# Minibinder design against chorismate lyase

The target is 4-hydroxybenzoate synthetase (chorismate lyase) from Bibersteinia trehalosi.

Target sequence: MSPQDLRLYRSLLSCPAWQQHKNNLPVEVAKWLLHTSSLTEKLQGVCHCFQVEVLQEGWQHIAQWGLCWVREVVLKCGTTEWIFAQTILPQATIDNVAQPVLTLGEKAIGLWLFPQNPKRISLEWQRKNSLYARRSELLLKGYPIEIKELFLKDFPFTYETNHSAV

Starting binder: SSDREFQALMASMRRKIPHASESELIAMAYGLFEMLRQSRSPEHAAELYRMLQRVARQLDRLDQ

Predicted starting complex, target first:
């Protein structure tokens, strides 16, 4: 992951074009973007060498949320970068329900989070620069978590290439 | 124009939550997330957080 790529991916996830409508998605893309259970579990089902690389994490001030723990990772199959993910946890979320995220390391946050049955408030998607992204808004015991996931150019949606990237 | 309207909205949500369905509570939470995203007032953000907590407690009660 180059510094230029990281800046681009952050910029794409900041685009305010999020939508909930399914009608504009190809079926194979929708199966991934609109998946409401653990995305990590689905990834592990199609990739035998699934890996998480932490690119950056730390405290940041996010205007509307205040102080947040921001965790940015790339999800890989072997050496192929599949998904850039950004998780935003307000300080109140960390302090009350998500302290283990501070020491999560190179483990997928979804494997810690989804067994606790968070309440999903929304799942939205967008397309920019030919890349698809999704945004999840969740409540864990009443505390907000936001997860954004950018599906990178080599992600195998299968509808476009029918080739495995594994 | 906005603080009186904001407080009226918060009071209205507080009155509706005990009688709201699960789908209505999820819609309230979605609206609260959107209001948080657009908020420029720390005081309004704090109230929105408290309202999210109230909605979440009611959702938990309905799941029992």
């Amino acid at each position: 992951m180059s510094p230029q790529d990281l800046r681009l991916y952050r910029s794409l996830l900041s685009c305010p074009a999020w939508q909930q409508h399914k009608n504009n998605l190809p079926v194979e893309v929708a199966k991934w973007l609109l998946h409401t259970s653990s995305l990590t579990e689905k990834l592990q089902g199609v990739c035998h060498c699934f890996q998480v690389e932490v690119l950056q994490e730390g405290w940041q001030h996010i205007a509307q949320w205040g102080l947040c723990w921001v965790r940015e990772v790339v999800l890989k199959c072997g050496t192929t970068e599949w998904i850039f993910a950004q998780t935003i946890l307000p300080q109140a979320t960390i302090d009350n329900v998500a302290q283990p995220v501070l020491t999560l390391g190179e483990k997928a946050i979804g494997l810690w989070l989804f067994p606790q049955n968070p309440k999903r408030i929304s799942l939205e998607w967008q397309r920019k620069n030919s890349l698809y992204a999704r945004r999840s808004e969740l409540l864990l015991k009443g505390y907000p978590i936001e997860i954004k996931e950018l599906f990178l150019k080599d992600f195998p949606f299968t509808y476009e290439t029918n080739h495995s990237a594994v | 124009s906005s603080d009186r309207e904001f407080q009226a909205l918060m009071a209205s949500m507080r009155r509706k939550i005990p009688h709201a369905s699960e789908s209505e509570l999820i819609a309230m939470a979605y609206g609260l997330f959107e209001m948080l995203r657009q908020s420029r007032s720390p005081e309004h953000a704090a109230e929105l957080y408290r309202m999210l907590q109230r909605v979440a407690r009611q959702l938990d009660r309905l799941d029992q």

All structures here are modeled, so every effect on binding is a prediction rather than a measurement.

## The surface around target L139 and P144

The first variant puts F33L into the starting design. F33, on binder helix 2, rests against target W65, I121, E137, L139 and P144. The variant is predicted to be the stronger binder, and it becomes the baseline that later substitutions build on. L33 keeps I121 and P144. Elsewhere, binder Y30, Y49 and L59 pick up target I121, A92 and K119, respectively, while binder A56 leaves target G142 and binder E34 moves away from both target E124, a like charge, and its salt-bridge partner R135. The smaller side chain may let the helices settle more comfortably.

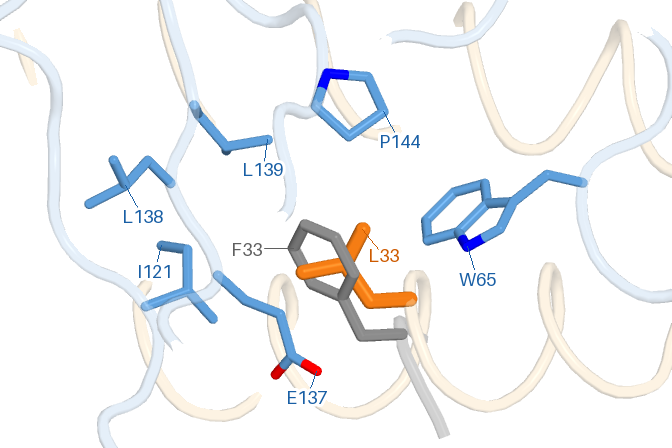
F33L among target W65, I121, E137, L139 and P144, with the old side chain in gray, the new one in orange and target residues in blue. Only one of the repeated predictions is pictured each time, with dashes for its possible hydrogen bonds; the text goes by what most predictions agree on, which may be fewer bonds.

L52D changes a leucine on binder helix 3 that packs against target L139. The binder with L52D is predicted to fall far short of the baseline. The model cannot place it on the target with confidence, so there are no new contacts to read. A carboxylate pressed against a leucine would probably give up water without finding a polar partner.

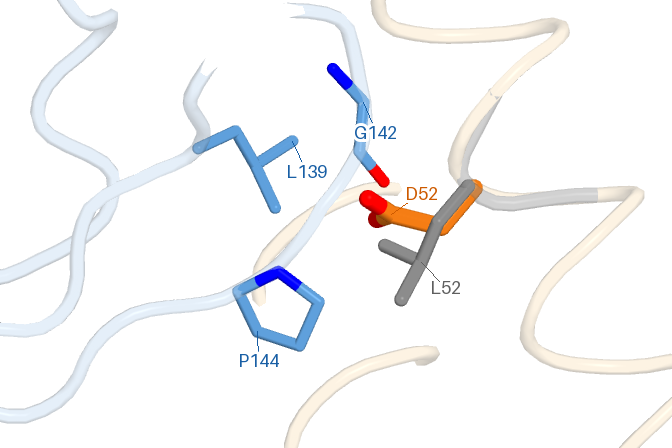
L52D laid onto the baseline pose, with target L139, G142 and P144.

Y49L replaces a helix 3 tyrosine that touches target A92 and P144. Set against the baseline, this variant underperforms in the prediction. L49 holds on to P144 but loses A92. Leucine is suitably nonpolar, yet it seems to lack the reach of the aromatic ring.

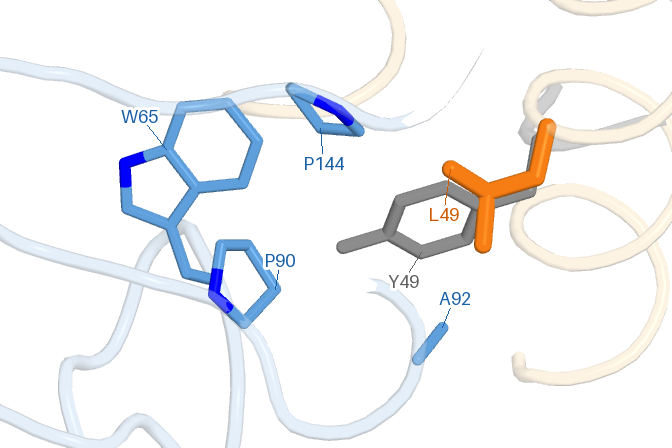
Y49L beside target W65, P90, A92 and P144.

## The charged residues of the target's strands

In R37N, the outgoing helix 2 arginine lies against target Q64 and W65 and forms salt bridges with target E137 and E146. The call for this substitution is that predicted binding goes down. N37 touches only Q64. A short, neutral amide cannot pair charges with the glutamates and no longer reaches the tryptophan, which likely accounts for the loss.

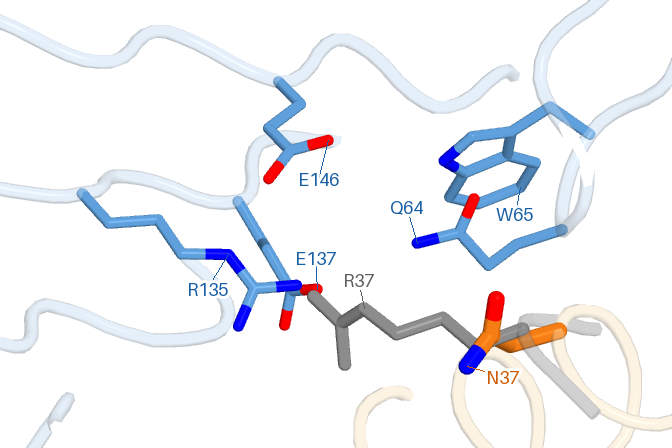
R37N with target Q64, W65, R135, E137 and E146.

L59E alters a helix 3 leucine that leans on target K119. Relative to the baseline, it makes the modeled interaction much weaker. No reliable bound arrangement emerges. A glutamate beside a lysine looks attractive on paper, but the leucine may be covering the lysine's hydrocarbon stem, and another acid could also repel the binder's nearby D60 and D63.

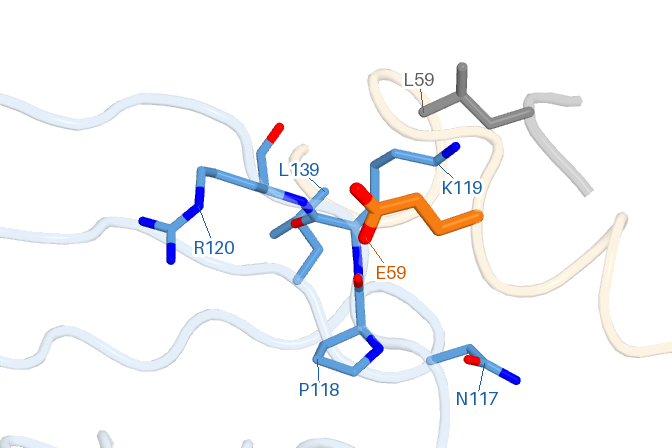
L59E superimposed on the baseline pose, near target N117, K119, R120 and L139.

D63L sits near the end of helix 3, where the aspartate forms a salt bridge with target K119. Built from the baseline, this variant is expected to be by far the weaker binder. L63 still packs against K119, but the charge pairing is gone. Nonpolar contact at this position appears to be a poor replacement for it, so the baseline still carries only F33L.

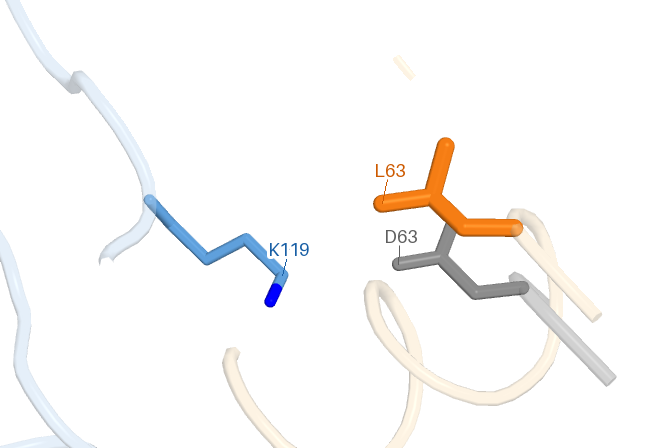
D63L next to target K119.

## Helix 2 along target I121

A29G removes the methyl group with which binder A29 touches target I121. The binder with A29G is predicted to outbind the baseline, and the substitution is kept alongside F33L. G29 only grazes I121, and no contact is gained elsewhere, so the contacts do not explain the improvement. The helix might sit more easily with the methyl gone, although glycine usually costs some helix stability.

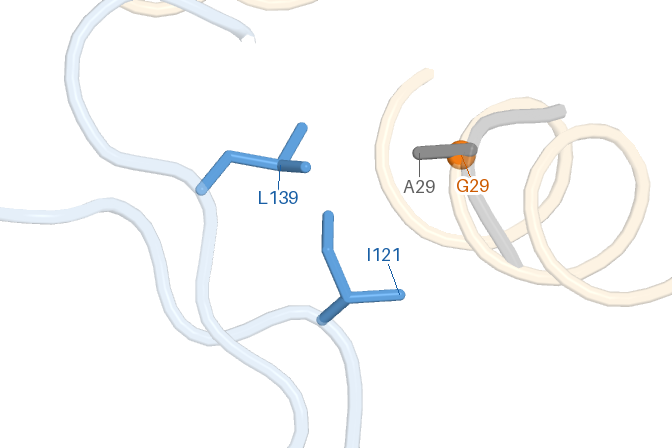
A29G facing target I121 and L139.

I26A shortens the isoleucine one turn earlier, which also packs on target I121. Its predicted standing is below the baseline. A26 hardly reaches I121, and binder L33 loses target L139, though binder R37 gains a salt bridge with target E146. The likely cost is thinner nonpolar packing, which the added charge pair does not appear to repay.

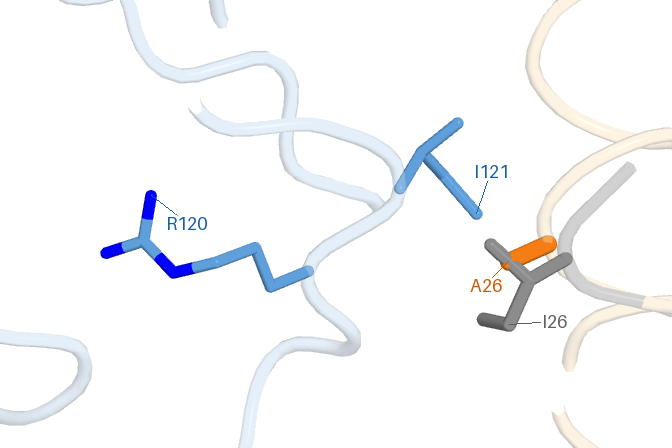
I26A alongside target R120 and I121.

Y30M replaces a helix 2 tyrosine that lies over target I121 and S122. Here the call is that predicted binding stays about flat, and Y30 remains in the baseline. M30 keeps I121 and lets go of S122, while binder L33 adds contact with target E137. A flexible nonpolar chain apparently covers I121 about as well as the ring does.

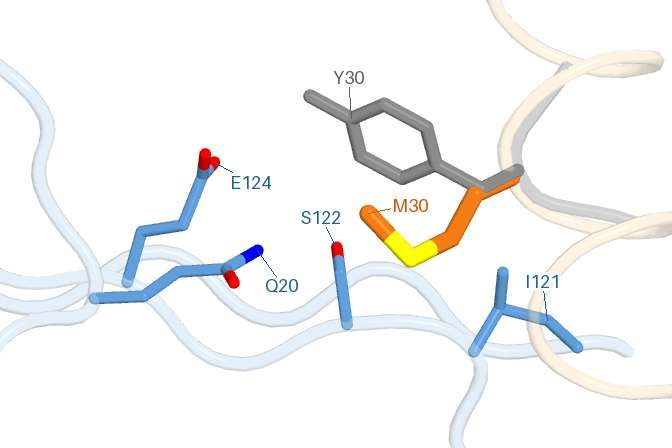
Y30M with target Q20, I121, S122 and E124.

## Across the target's strands, from K119 to E137

D63N turns the binder aspartate that pairs with target K119 into its amide. Compared with the baseline, it makes the computed interaction much weaker. N63 is left with only a faint contact to K119. Binder L33 trades target L139 for W65, and binder R37 pairs with target E146 but also comes close to the like-charged R135. Asparagine has nearly the shape of aspartate, so this result and D63L together point to the negative charge as what matters.

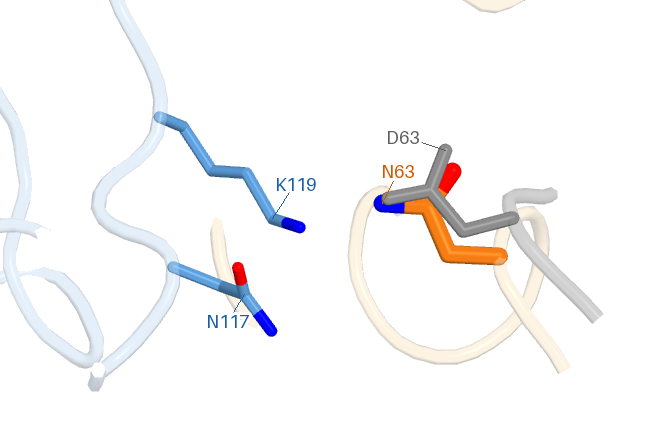
D63N near target N117 and K119.

R37Y replaces the binder arginine that, in the current baseline, packs on target Q64 and W65 and pairs with E137. The resulting variant is predicted to be a far weaker binder. Y37 keeps only W65, and the binder shifts on the target. Like asparagine, tyrosine cannot make the salt bridge, and its rigid bulk may also be what displaces the helix.

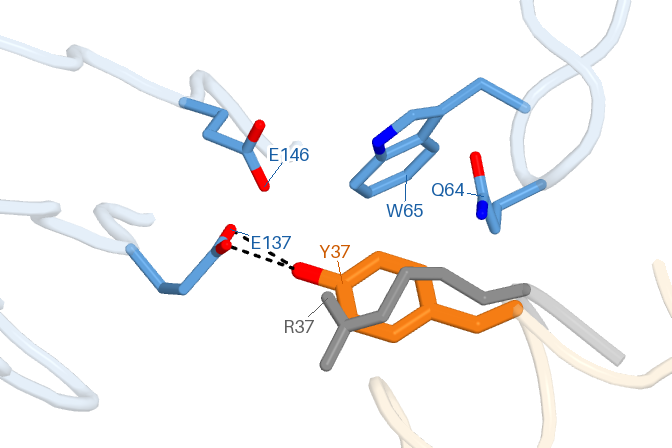
R37Y among target Q64, W65, E137 and E146.

L52F enlarges the binder leucine that now contacts target L139 and G142. The binder with L52F trails the baseline by a wide margin in the prediction. As with aspartate at this position, the model finds no convincing way to dock it. Nonpolar character alone is evidently not enough, and the ring is probably too bulky for the space.

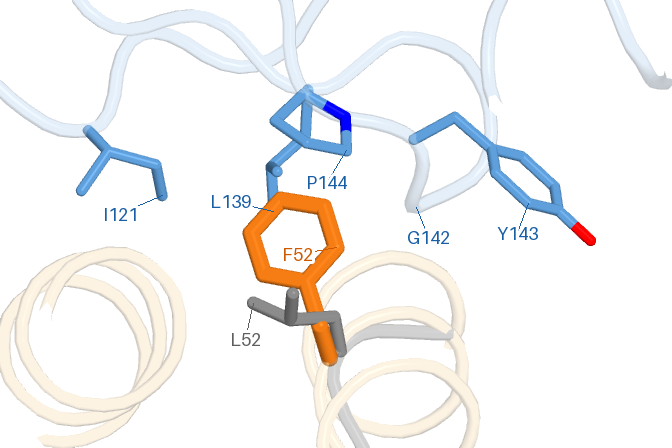
L52F overlaid on the baseline pose, with target I121, L139, G142, Y143 and P144.

Y30K returns to the binder tyrosine over target I121 and S122. Judged against the baseline, it comes out ahead in predicted binding, and it joins F33L and A29G. K30 still packs on I121 and now forms a salt bridge with target E124. Binder L33 gains target E137, and binder R37 moves near the like-charged target R135. Methionine offered the same I121 contact and the same L33 gain with no benefit, which suggests that the new charge pair makes the difference.

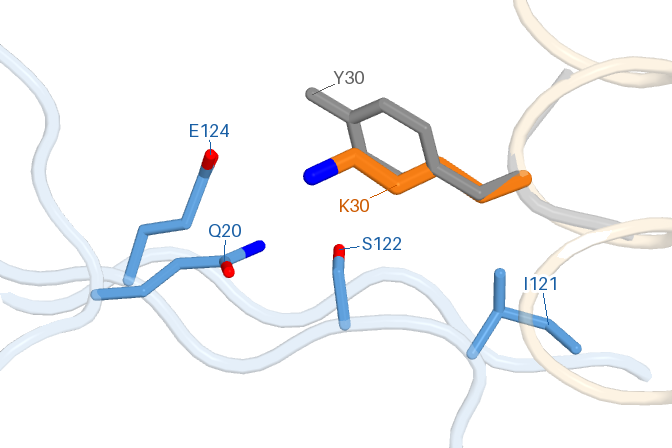
Y30K beside target Q20, I121, S122 and E124.

## Packing against target L139, P144 and their neighbors

L52M swaps the binder leucine on target L139 for an unbranched side chain of similar volume. The call is for roughly unchanged predicted binding, so the baseline keeps L52. M52 touches L139 and also target G142. Methionine can probably bend into the space that leucine fills, as a phenylalanine ring could not.

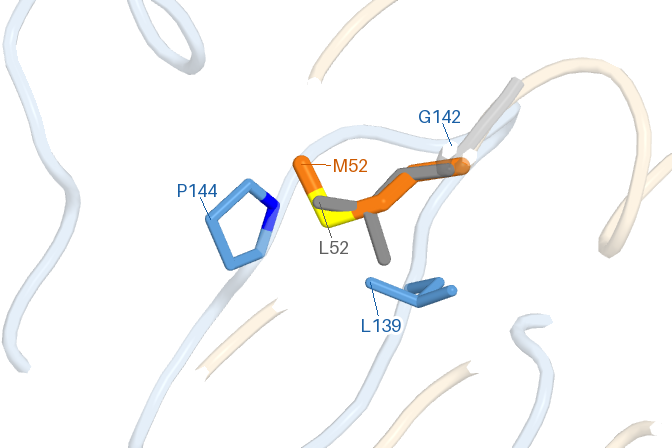
L52M against target L139, G142 and P144.

L52V puts a shorter, beta-branched residue in place of the same leucine on target L139. Relative to the baseline, it weakens the predicted interaction sharply. V52 still touches L139 and binder K30 adds target S122, so the contacts alone do not account for the drop. Valine may fill the space incompletely, and it is less at home in a helix than leucine or methionine.

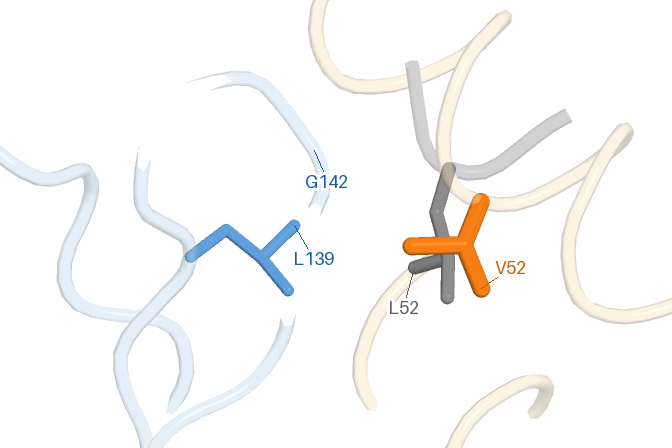
L52V with target L139 and G142.

L33A trims the binder leucine that sits among target I121, E137, L139 and P144. This variant is modeled as much the weaker binder. A33 merely brushes target W65, I121 and E137, and binder K30 slips from target I121 to S122. Although leucine improved on phenylalanine, shrinking further probably leaves a hollow in the middle of the interface.

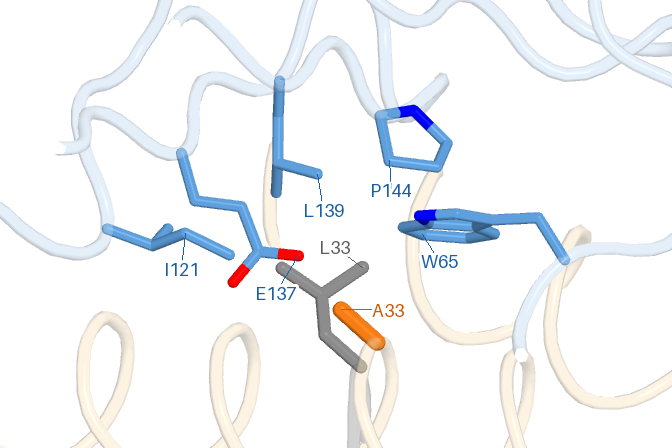
L33A among target W65, I121, E137, L139 and P144.

Y49E replaces the binder tyrosine that now spans target A92, Y143 and P144. The binder with Y49E is predicted to underperform the baseline badly. E49 retains only a glancing contact with A92. Leucine here at least kept P144, whereas glutamate gives up that packing too and brings a charge to a largely nonpolar surface, which may explain the larger loss.

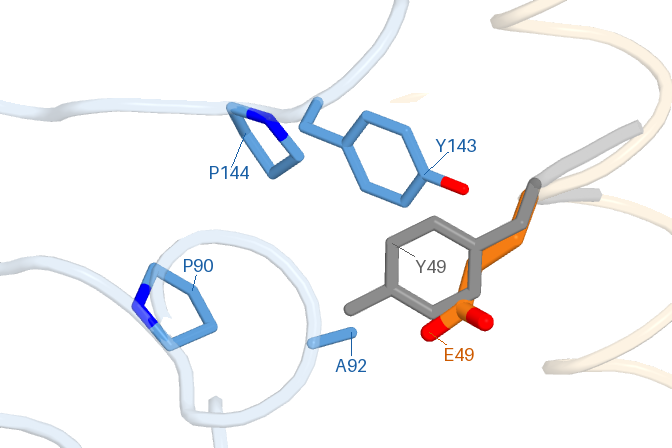
Y49E near target P90, A92, Y143 and P144.

## What the target wants from a binder

The best design overall carries A29G, Y30K and F33L. It is predicted to bind far better than the starting design, and its interface is modeled with confidence.

Final binder: SSDREFQALMASMRRKIPHASESELIAMGKGLLEMLRQSRSPEHAAELYRMLQRVARQLDRLDQ

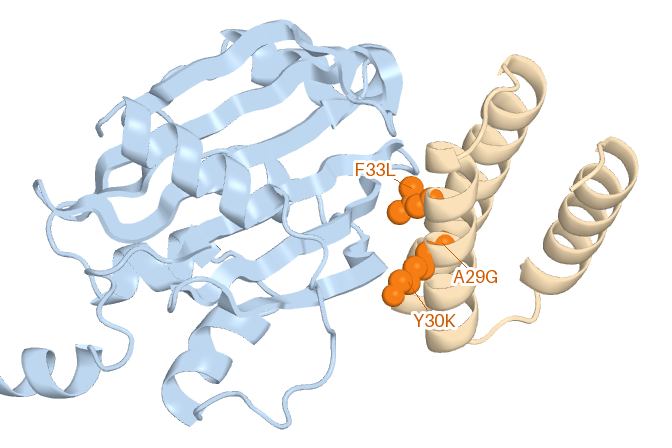
The final complex, with the target in pale blue, the binder in pale orange and the side chains that differ from the start as orange spheres.

The predictions favor a closely fitted nonpolar center over target I121, L139 and P144. Binder position 33 does best with leucine, ahead of both phenylalanine and alanine. Position 52 takes leucine or methionine, while valine, phenylalanine and aspartate are all strongly disfavored. Position 49 prefers tyrosine, which reaches target A92, Y143 and P144. Along target I121, position 26 benefits from the bulk of isoleucine, whereas position 29 does better as glycine than as alanine, for reasons that remain unclear.

Around that center, the predictions favor complementary charges. Binder K30 pairs with target E124 and binder R37 with target E137, and both use their long chains for packing as well. Target K119 is met by binder D63 and D60, with L59 resting against it. In the final model, binder L36 also packs on target W65 and binder Q53 hydrogen-bonds to target Y143, though no variant tests positions 36, 53 or 60.

The changes to avoid, on these predictions, are removing the charge at binder position 37 or 63, placing an acid at 49, 52 or 59, and overfilling or hollowing out the packing at 33 and 52.